# Fitting a minibinder to a bacterial truncated hemoglobin

The surface that the binder covered on its target, a bacterial group 1 truncated hemoglobin, spanned several helices and the loops between them. The binder was a 66-residue miniprotein with three helices. Its third helix made most of the starting contacts, and the first two reached neighbouring patches.

Target sequence: MSKTLYERIGGEPAVNAAVDIFYRKVLNDPRINRFFDNVDMEKQAAKQKAFLTMAFGGPHSYTGQDMRTGHAHLVKMGLNDSHFDAVVEDLGATLVELNVPQELINEVVAICEPTRNDVLGR

Starting binder: MSEKEKKERRKEILKFLKKNFPEFAKFFNKIWDEYEKDGFSVDQIKFFIILGALAYALIKVVLKSN

Predicted complex (target, then binder):
Amino acid sequence: MSKTLYERIGGEPAVNAAVDIFYRKVLNDPRINRFFDNVDMEKQAAKQKAFLTMAFGGPHSYTGQDMRTGHAHLVKMGLNDSHFDAVVEDLGATLVELNVPQELINEVVAICEPTRNDVLGR
Amino acid sequence: MSEKEKKERRKEILKFLKKNFPEFAKFFNKIWDEYEKDGFSVDQIKFFIILGALAYALIKVVLKSN
């Protein structure tokens, strides 16, 4: 019987730790934290953790919940280069906090950079 | 944003995910539909999906380092 990637990474605690650290850095980053305006962050984090769990092959029953905080706010927030840079920087800082060797951090950044224009719609 | 523009931007993100994060891309429609049902803008949904995809890459790197 083969183990899922979810089981191999330590399951829910490993996913929770990575998400919590990354989201903490993003939420405290004034360059990008406005994207979370009017977002219930507890429910948003739970939704992200569920999607990551499914992507890693873990248990994938998930019941959606209304994520809005009661003030519907249509925010037109275009992504630009400074937002992309901030996200990549916060990802790198997350990997540093997790004691990931610099060579692997460089690998992740290298995966991100070619995506820039696609992410920004250029 | 017109419905035509929303559809095109959704296609662009899916193309990006299939290229760079194929295992995450399998759940794209479910993820997008959940956020859209919650009333988030296309720009917010795009941002959240990209964060999720990058978090997925982060966890894979952590596994490789351990």

Every structure and every effect on binding described here was computed, not measured. Each candidate was made from, and compared with, the best design up to that point, called the parent sequence.

## The connecting loop and the first helix

The first candidate carried F40Y, in the loop before the binder's third helix, where Phe40 had rested against target Val39 and Met67. Predicted affinity came out flat, and the parent sequence stayed. The tyrosine kept target Val39 and traded Met67 for His73, apparently an even exchange.

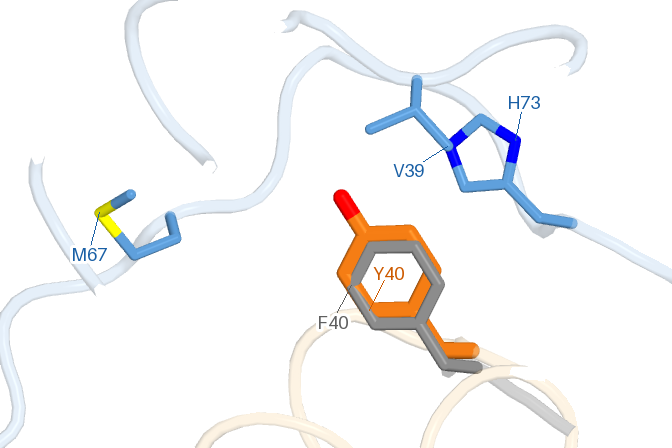
F40Y beside target Val39, Met67 and His73, with the old side chain gray, the new one orange and target residues blue. The close-ups each come from a single predicted structure, whose polar contacts are dashed; the text counts only contacts that most of the models share.

N20Y replaced a first-helix asparagine that had only grazed target Thr115. The prediction was for better binding, and N20Y entered the parent sequence. Tyr20 lay against target Thr115 and Asp118 and hydrogen-bonded to the latter. Its longer side chain probably bridged a gap that asparagine had left open.

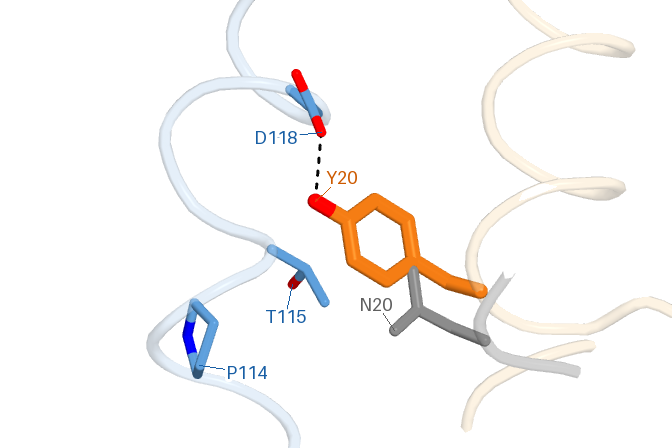
N20Y beside target Pro114, Thr115 and Asp118.

## Along the third helix

F47Q put an amide in place of a ring that had nestled among target Ile32, Phe35, Phe36, Leu79 and Val87. As a result, much of the predicted affinity was lost, and Phe47 stayed. No reliable bound arrangement emerged. A likely cause was the cost of burying a polar group among side chains that offered it no hydrogen bonds.

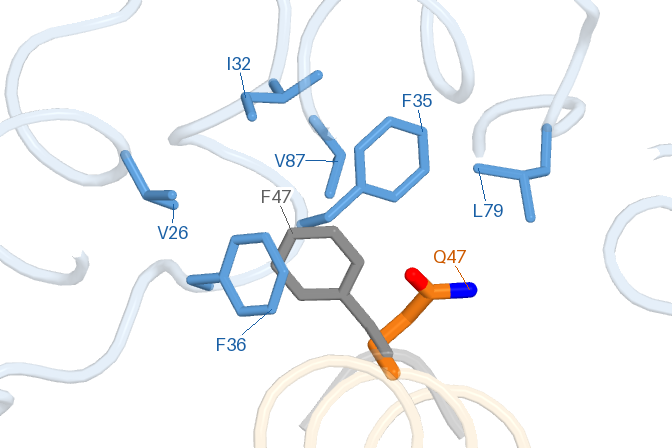
F47Q among target Ile32, Phe35, Phe36, Leu79 and Val87.

Y56F removed the hydroxyl from binder Tyr56, which had touched target Leu52, Ala55 and Phe56. This variant was predicted to bind more strongly than the parent sequence and took its place. The ring kept the same partners, so the gain may have come from no longer drawing a hydroxyl out of water into a nonpolar patch.

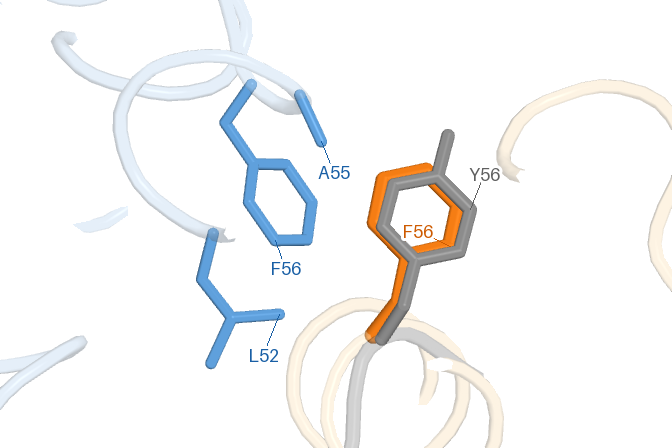
Y56F against target Leu52, Ala55 and Phe56.

Near the end of the helix, L63I altered a leucine that had met target Leu5 and Ile9. Modelled affinity registered no real change, and the replacement was not kept. Ile63 held only target Ile9, suggesting that the Leu5 contact mattered little.

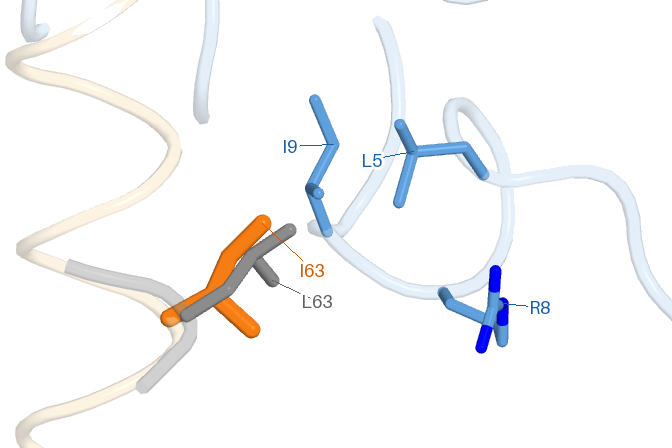
L63I near target Leu5, Arg8 and Ile9.

The next candidate combined I31L+Q44V+F47Y+F56R. Binder Ile31 had touched target Phe51, and binder Gln44 had hydrogen-bonded to the backbone of target Phe35. The binder's Phe47 and Phe56 had occupied the nonpolar patches just described. The computed verdict was far worse, and the set was dropped. The binder could not be placed with confidence. Burying a charge at position 56 or a hydroxyl at 47 was a plausible cause, but neither was tested alone.

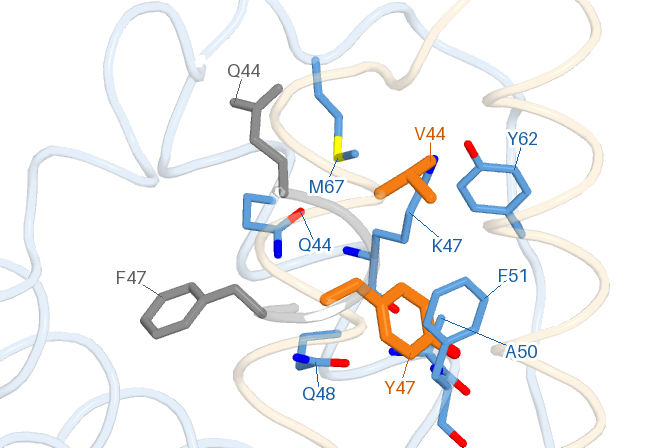
F47Y and Q44V laid onto the earlier design's pose, with target Gln44, Lys47, Gln48 and Phe51.

## The second helix and its neighbours

E23D shortened a second-helix glutamate that had made no lasting contact with the target. Predicted affinity was neither gained nor lost, so Glu23 remained. The aspartate found no steady partner either, and probably just presented the same charge to water.

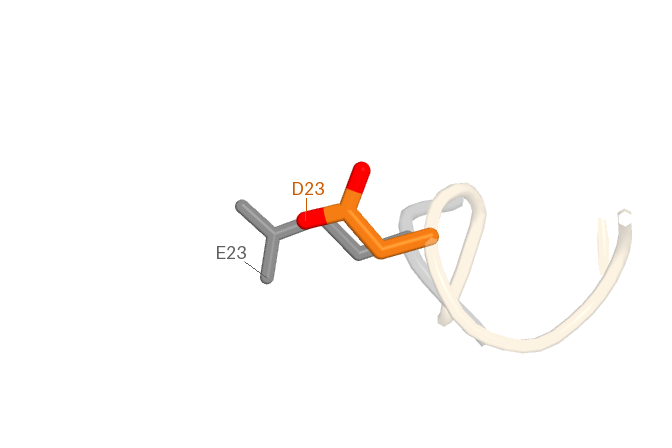
E23D, with no target residue close enough to be drawn.

F24V+F40Y+K46R+L51Y reached from the second helix into the third. Binder Phe24 had lacked a steady partner, Phe40 had touched target Val39, Met67 and Arg68, and binder Lys46 had hydrogen-bonded to the backbone of target Val119. Binder Leu51 had sat among target Phe22, Tyr23, Val26, Phe36 and Val87. The variant was predicted to be a far weaker binder than the parent sequence and was discarded. It gave no dependable complex. Tyrosine may have crowded the pocket around position 51, though the other replacements could have contributed.

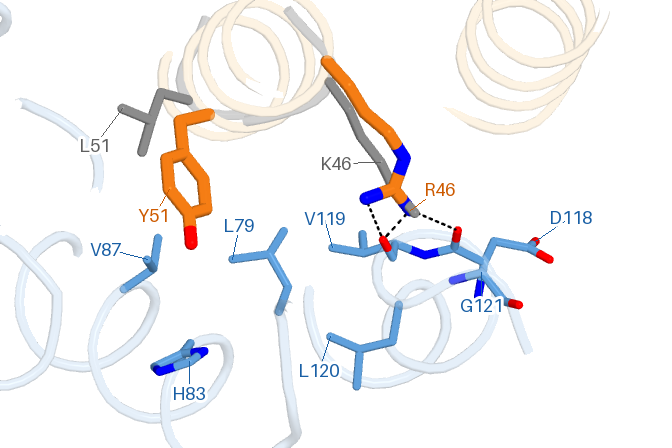
L51Y and K46R with target Leu79, His83, Val87 and Val119.

K19Y+F27L+I31M+L51S changed the same leucine along with three other binder residues. Lys19 had formed a salt bridge with target Asp118, Phe27 had covered target Met54 and Ala55, and Ile31 had met target Phe51. Predicted affinity went sharply down, and none of these was kept. The binding geometry was left uncertain. Small, polar serine perhaps left the leucine's pocket unfilled, but its effect could not be separated from the rest.

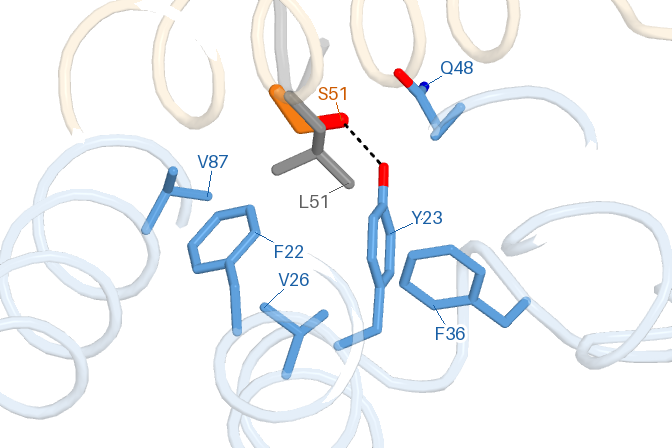
L51S among target Phe22, Tyr23, Val26, Phe36 and Val87.

F27H placed a more polar ring where binder Phe27 had covered target Met54 and Ala55. The prediction showed no real difference, and Phe27 stayed. Histidine kept both contacts and added a hydrogen bond to the backbone of target Met54, which may only have repaid the cost of taking the ring out of water.

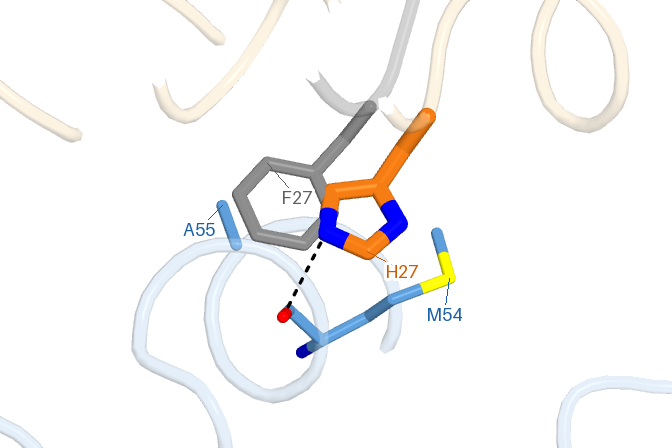
F27H beside target Met54 and Ala55.

## The pockets around the third helix

F40Y+A55L+I59L+L63I joined two earlier replacements to two new ones. Binder Phe40 and Leu63 had still lain by target Val39 and Ile9, respectively. Binder Ala55 had touched target Leu52, and binder Ile59 had met target Ile9, Val15, Ala18 and Phe56. With these changes predicted affinity rose, and all four entered the parent sequence.

Leu55 now also reached target Phe22, and Leu59 added target Ala14 and Leu52. Ile63 picked up target Arg8, while Tyr40 made only glancing contact. Since F40Y and L63I had each been neutral alone, fuller packing by the two leucines was the likeliest explanation, although neither was isolated.

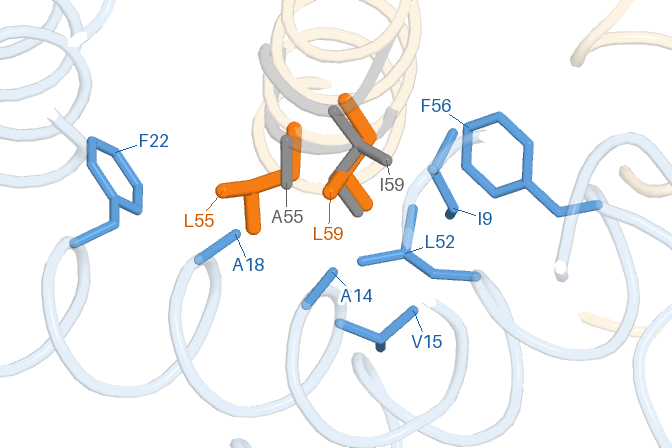
I59L and A55L with target Ile9, Ala14, Ala18, Phe22 and Leu52.

In K37E+K46H+L51I+L58A, binder Lys37 had been without a regular partner, and Lys46 had bonded to the backbone of target Val119. Binder Leu51 had touched target Phe22 and Phe36, and binder Leu58 had lain against target Leu91, Thr94 and Leu95. The variant was modelled as a weaker binder than the parent sequence and was set aside. His46 preserved the backbone bond, and Glu37 just brushed target Arg68. Ile51 lost target Phe36 and Ala58 lost target Thr94 and Leu95, though both found other neighbours. Poorer filling of these pockets may have caused the decline.

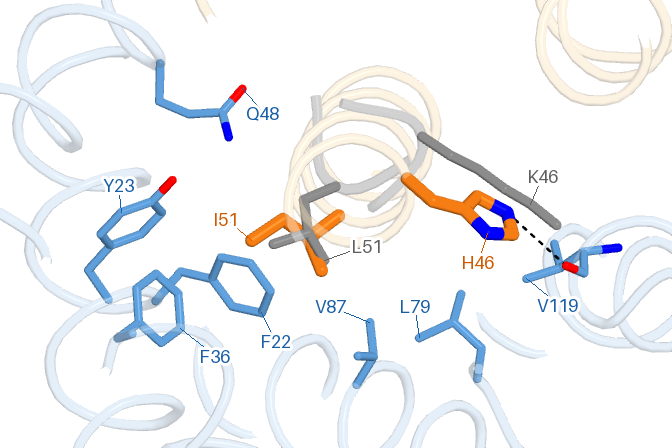
L51I and K46H with target Phe22, Tyr23, Phe36, Leu79 and Val119.

V61D introduced a carboxylate where binder Val61 had leaned on target Leu104 and Val108. Computed affinity dropped steeply, and the valine was retained. No trustworthy placement was found, probably because a charge was costly to bury against those hydrocarbon side chains.

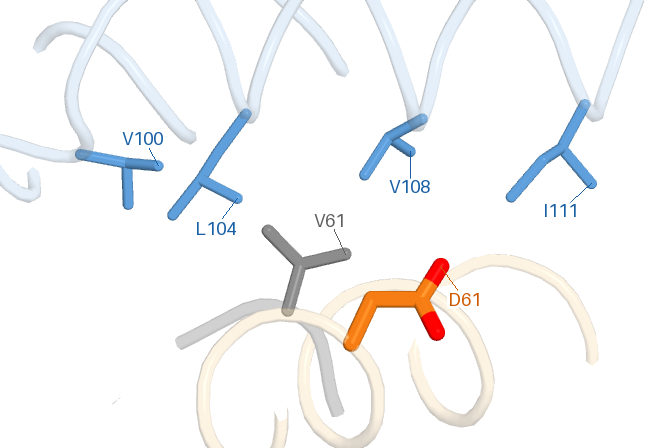
V61D near target Val100, Leu104, Val108 and Ile111.

L54Y enlarged a mid-helix leucine that had touched target Leu91. The predicted call was better, and this candidate became the parent sequence. Tyr54 spanned target Val87, Leu91 and Cys112 and hydrogen-bonded to target Thr115. The site seemed to offer both room for a ring and a partner for its hydroxyl. Elsewhere, binder Tyr40 gained a hydrogen bond to target Gln44 and contact with target Lys47.

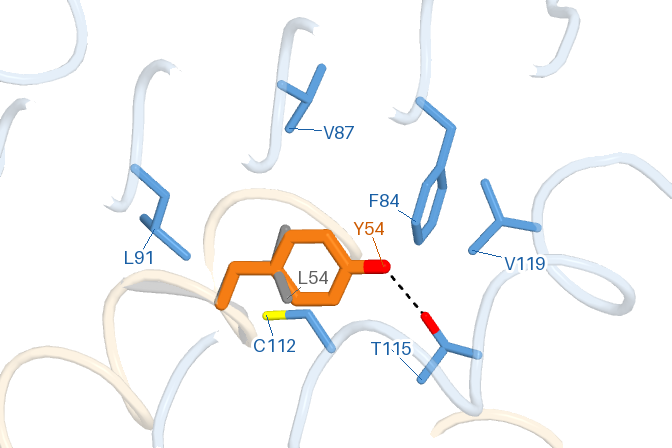
L54Y among target Val87, Leu91, Cys112 and Thr115.

## The flanks of the interface

E34D+F47M+I50Q+V62L altered the second and third helices. Binder Glu34 had touched target Phe51 and Tyr62, and binder Phe47 had met target Phe35, Phe36 and Met77. The binder's Ile50 had rested on target Val119, while its Val62 had only skimmed the surface. Expected affinity neither rose nor fell appreciably, and the parent sequence stood. Asp34 formed a salt bridge with target Lys47, Met47 kept both target phenylalanines, and binder Gln50 and Leu62 made faint contact. Methionine apparently served as a nonpolar substitute at 47, though gains and losses could have cancelled.

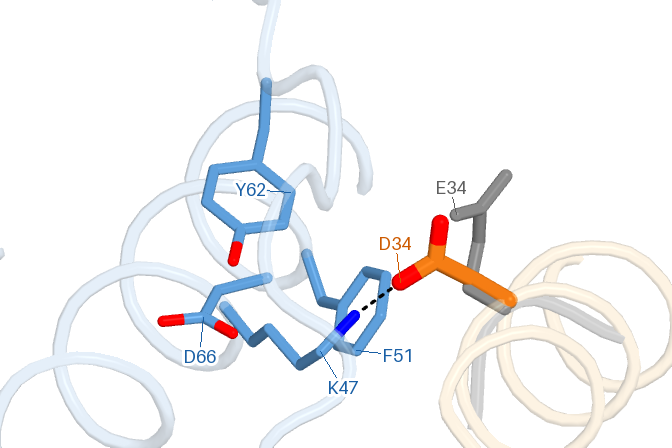
E34D with target Lys47, Phe51, Tyr62 and Asp66.

F21L changed the loop after the first helix, where binder Phe21 had lain on target Ile111 and Thr115. This variant was predicted to bind more weakly than the parent sequence and was not adopted. Leu21 held no steady contact, and binder Tyr40 lost its hold on target Gln44 and Lys47. Leucine probably lacked the ring's reach.

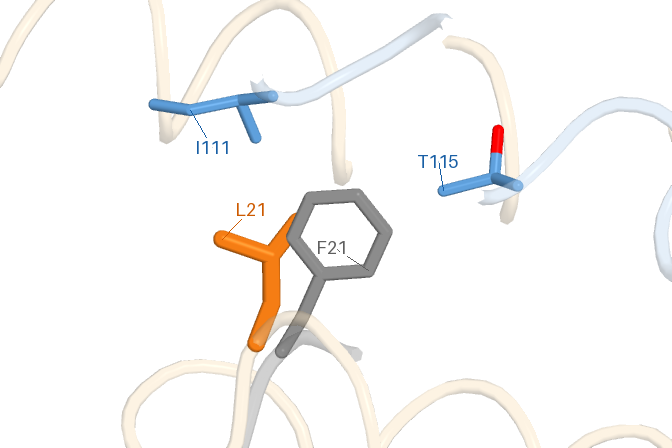
F21L beside target Ile111 and Thr115.

E34H replaced the binder glutamate that had touched target Phe51 and Tyr62. Predicted affinity stayed level, so Glu34 was kept. His34 retained both neighbours, added target Lys47 and hydrogen-bonded to Tyr62, while binder Lys30 lost its contact with that tyrosine. The contacts alone did not explain the lack of a gain.

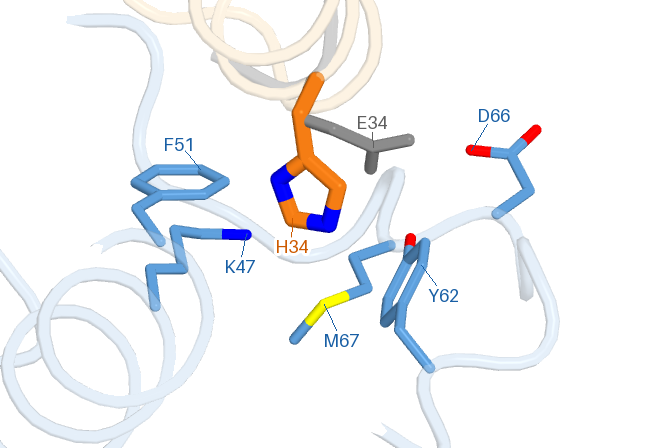
E34H with target Lys47, Phe51, Tyr62 and Met67.

F21I put a branched side chain in place of the binder ring that had covered target Ile111 and Thr115. The prediction came back worse, and Phe21 stayed. Like leucine, isoleucine made no lasting contact, and the same Tyr40 interactions disappeared. Together the two candidates suggested that this position needed the length or flat face of a ring as well as nonpolar character.

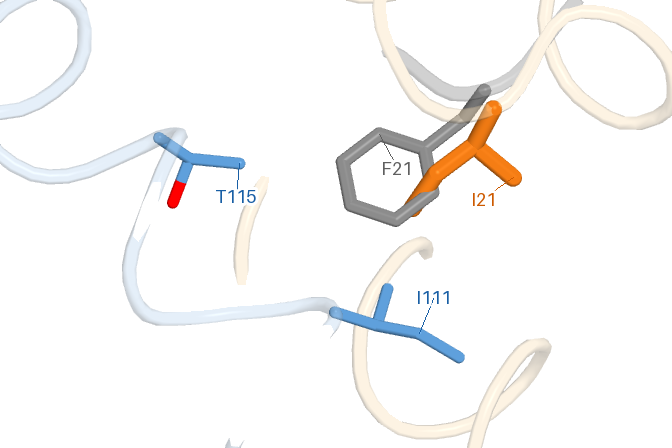
F21I beside target Ile111 and Thr115.

## The interface as a whole

The best design carried N20Y+F40Y+L54Y+A55L+Y56F+I59L+L63I. It was predicted to bind far better than the starting binder, and its interface was modelled with confidence.

Final binder: MSEKEKKERRKEILKFLKKYFPEFAKFFNKIWDEYEKDGYSVDQIKFFIILGAYLFALLKVVIKSN

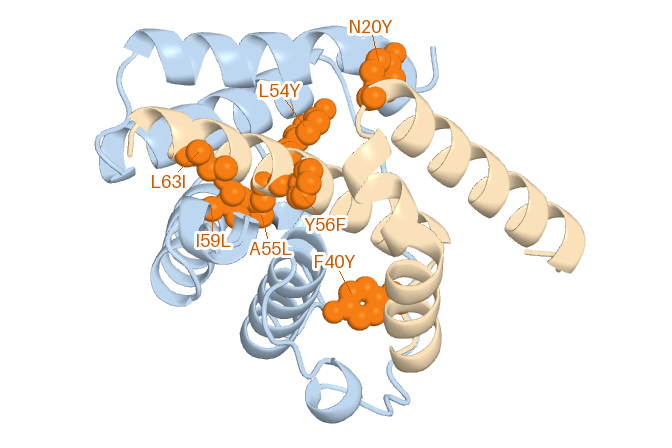
The final complex, with the target pale blue, the binder pale orange and side chains that differ from the start as orange spheres.

The predictions favored a largely nonpolar third helix, with the binder's Phe47, Leu51, Leu55, Phe56, Leu58, Leu59 and Val61 filling the target's hydrophobic pockets. Phenylalanine was preferred to tyrosine at 56, and methionine appeared tolerable at 47. Support for the leucines came only from combined replacements. Tyrosine was favored at binder positions 20 and 54, where the ring could pack and the hydroxyl could reach target Asp118 or Thr115, respectively. At 21, phenylalanine outperformed both aliphatic alternatives.

The single replacements tried at binder positions 23, 27, 34, 40 and 63 made little predicted difference, even when they added a hydrogen bond. The predictions weighed most clearly against glutamine at 47, aspartate at 61 and loss of the ring at 21. Less directly, they argued against a charge at 56, a much larger or more polar residue at 51, and a shortened side chain at 58.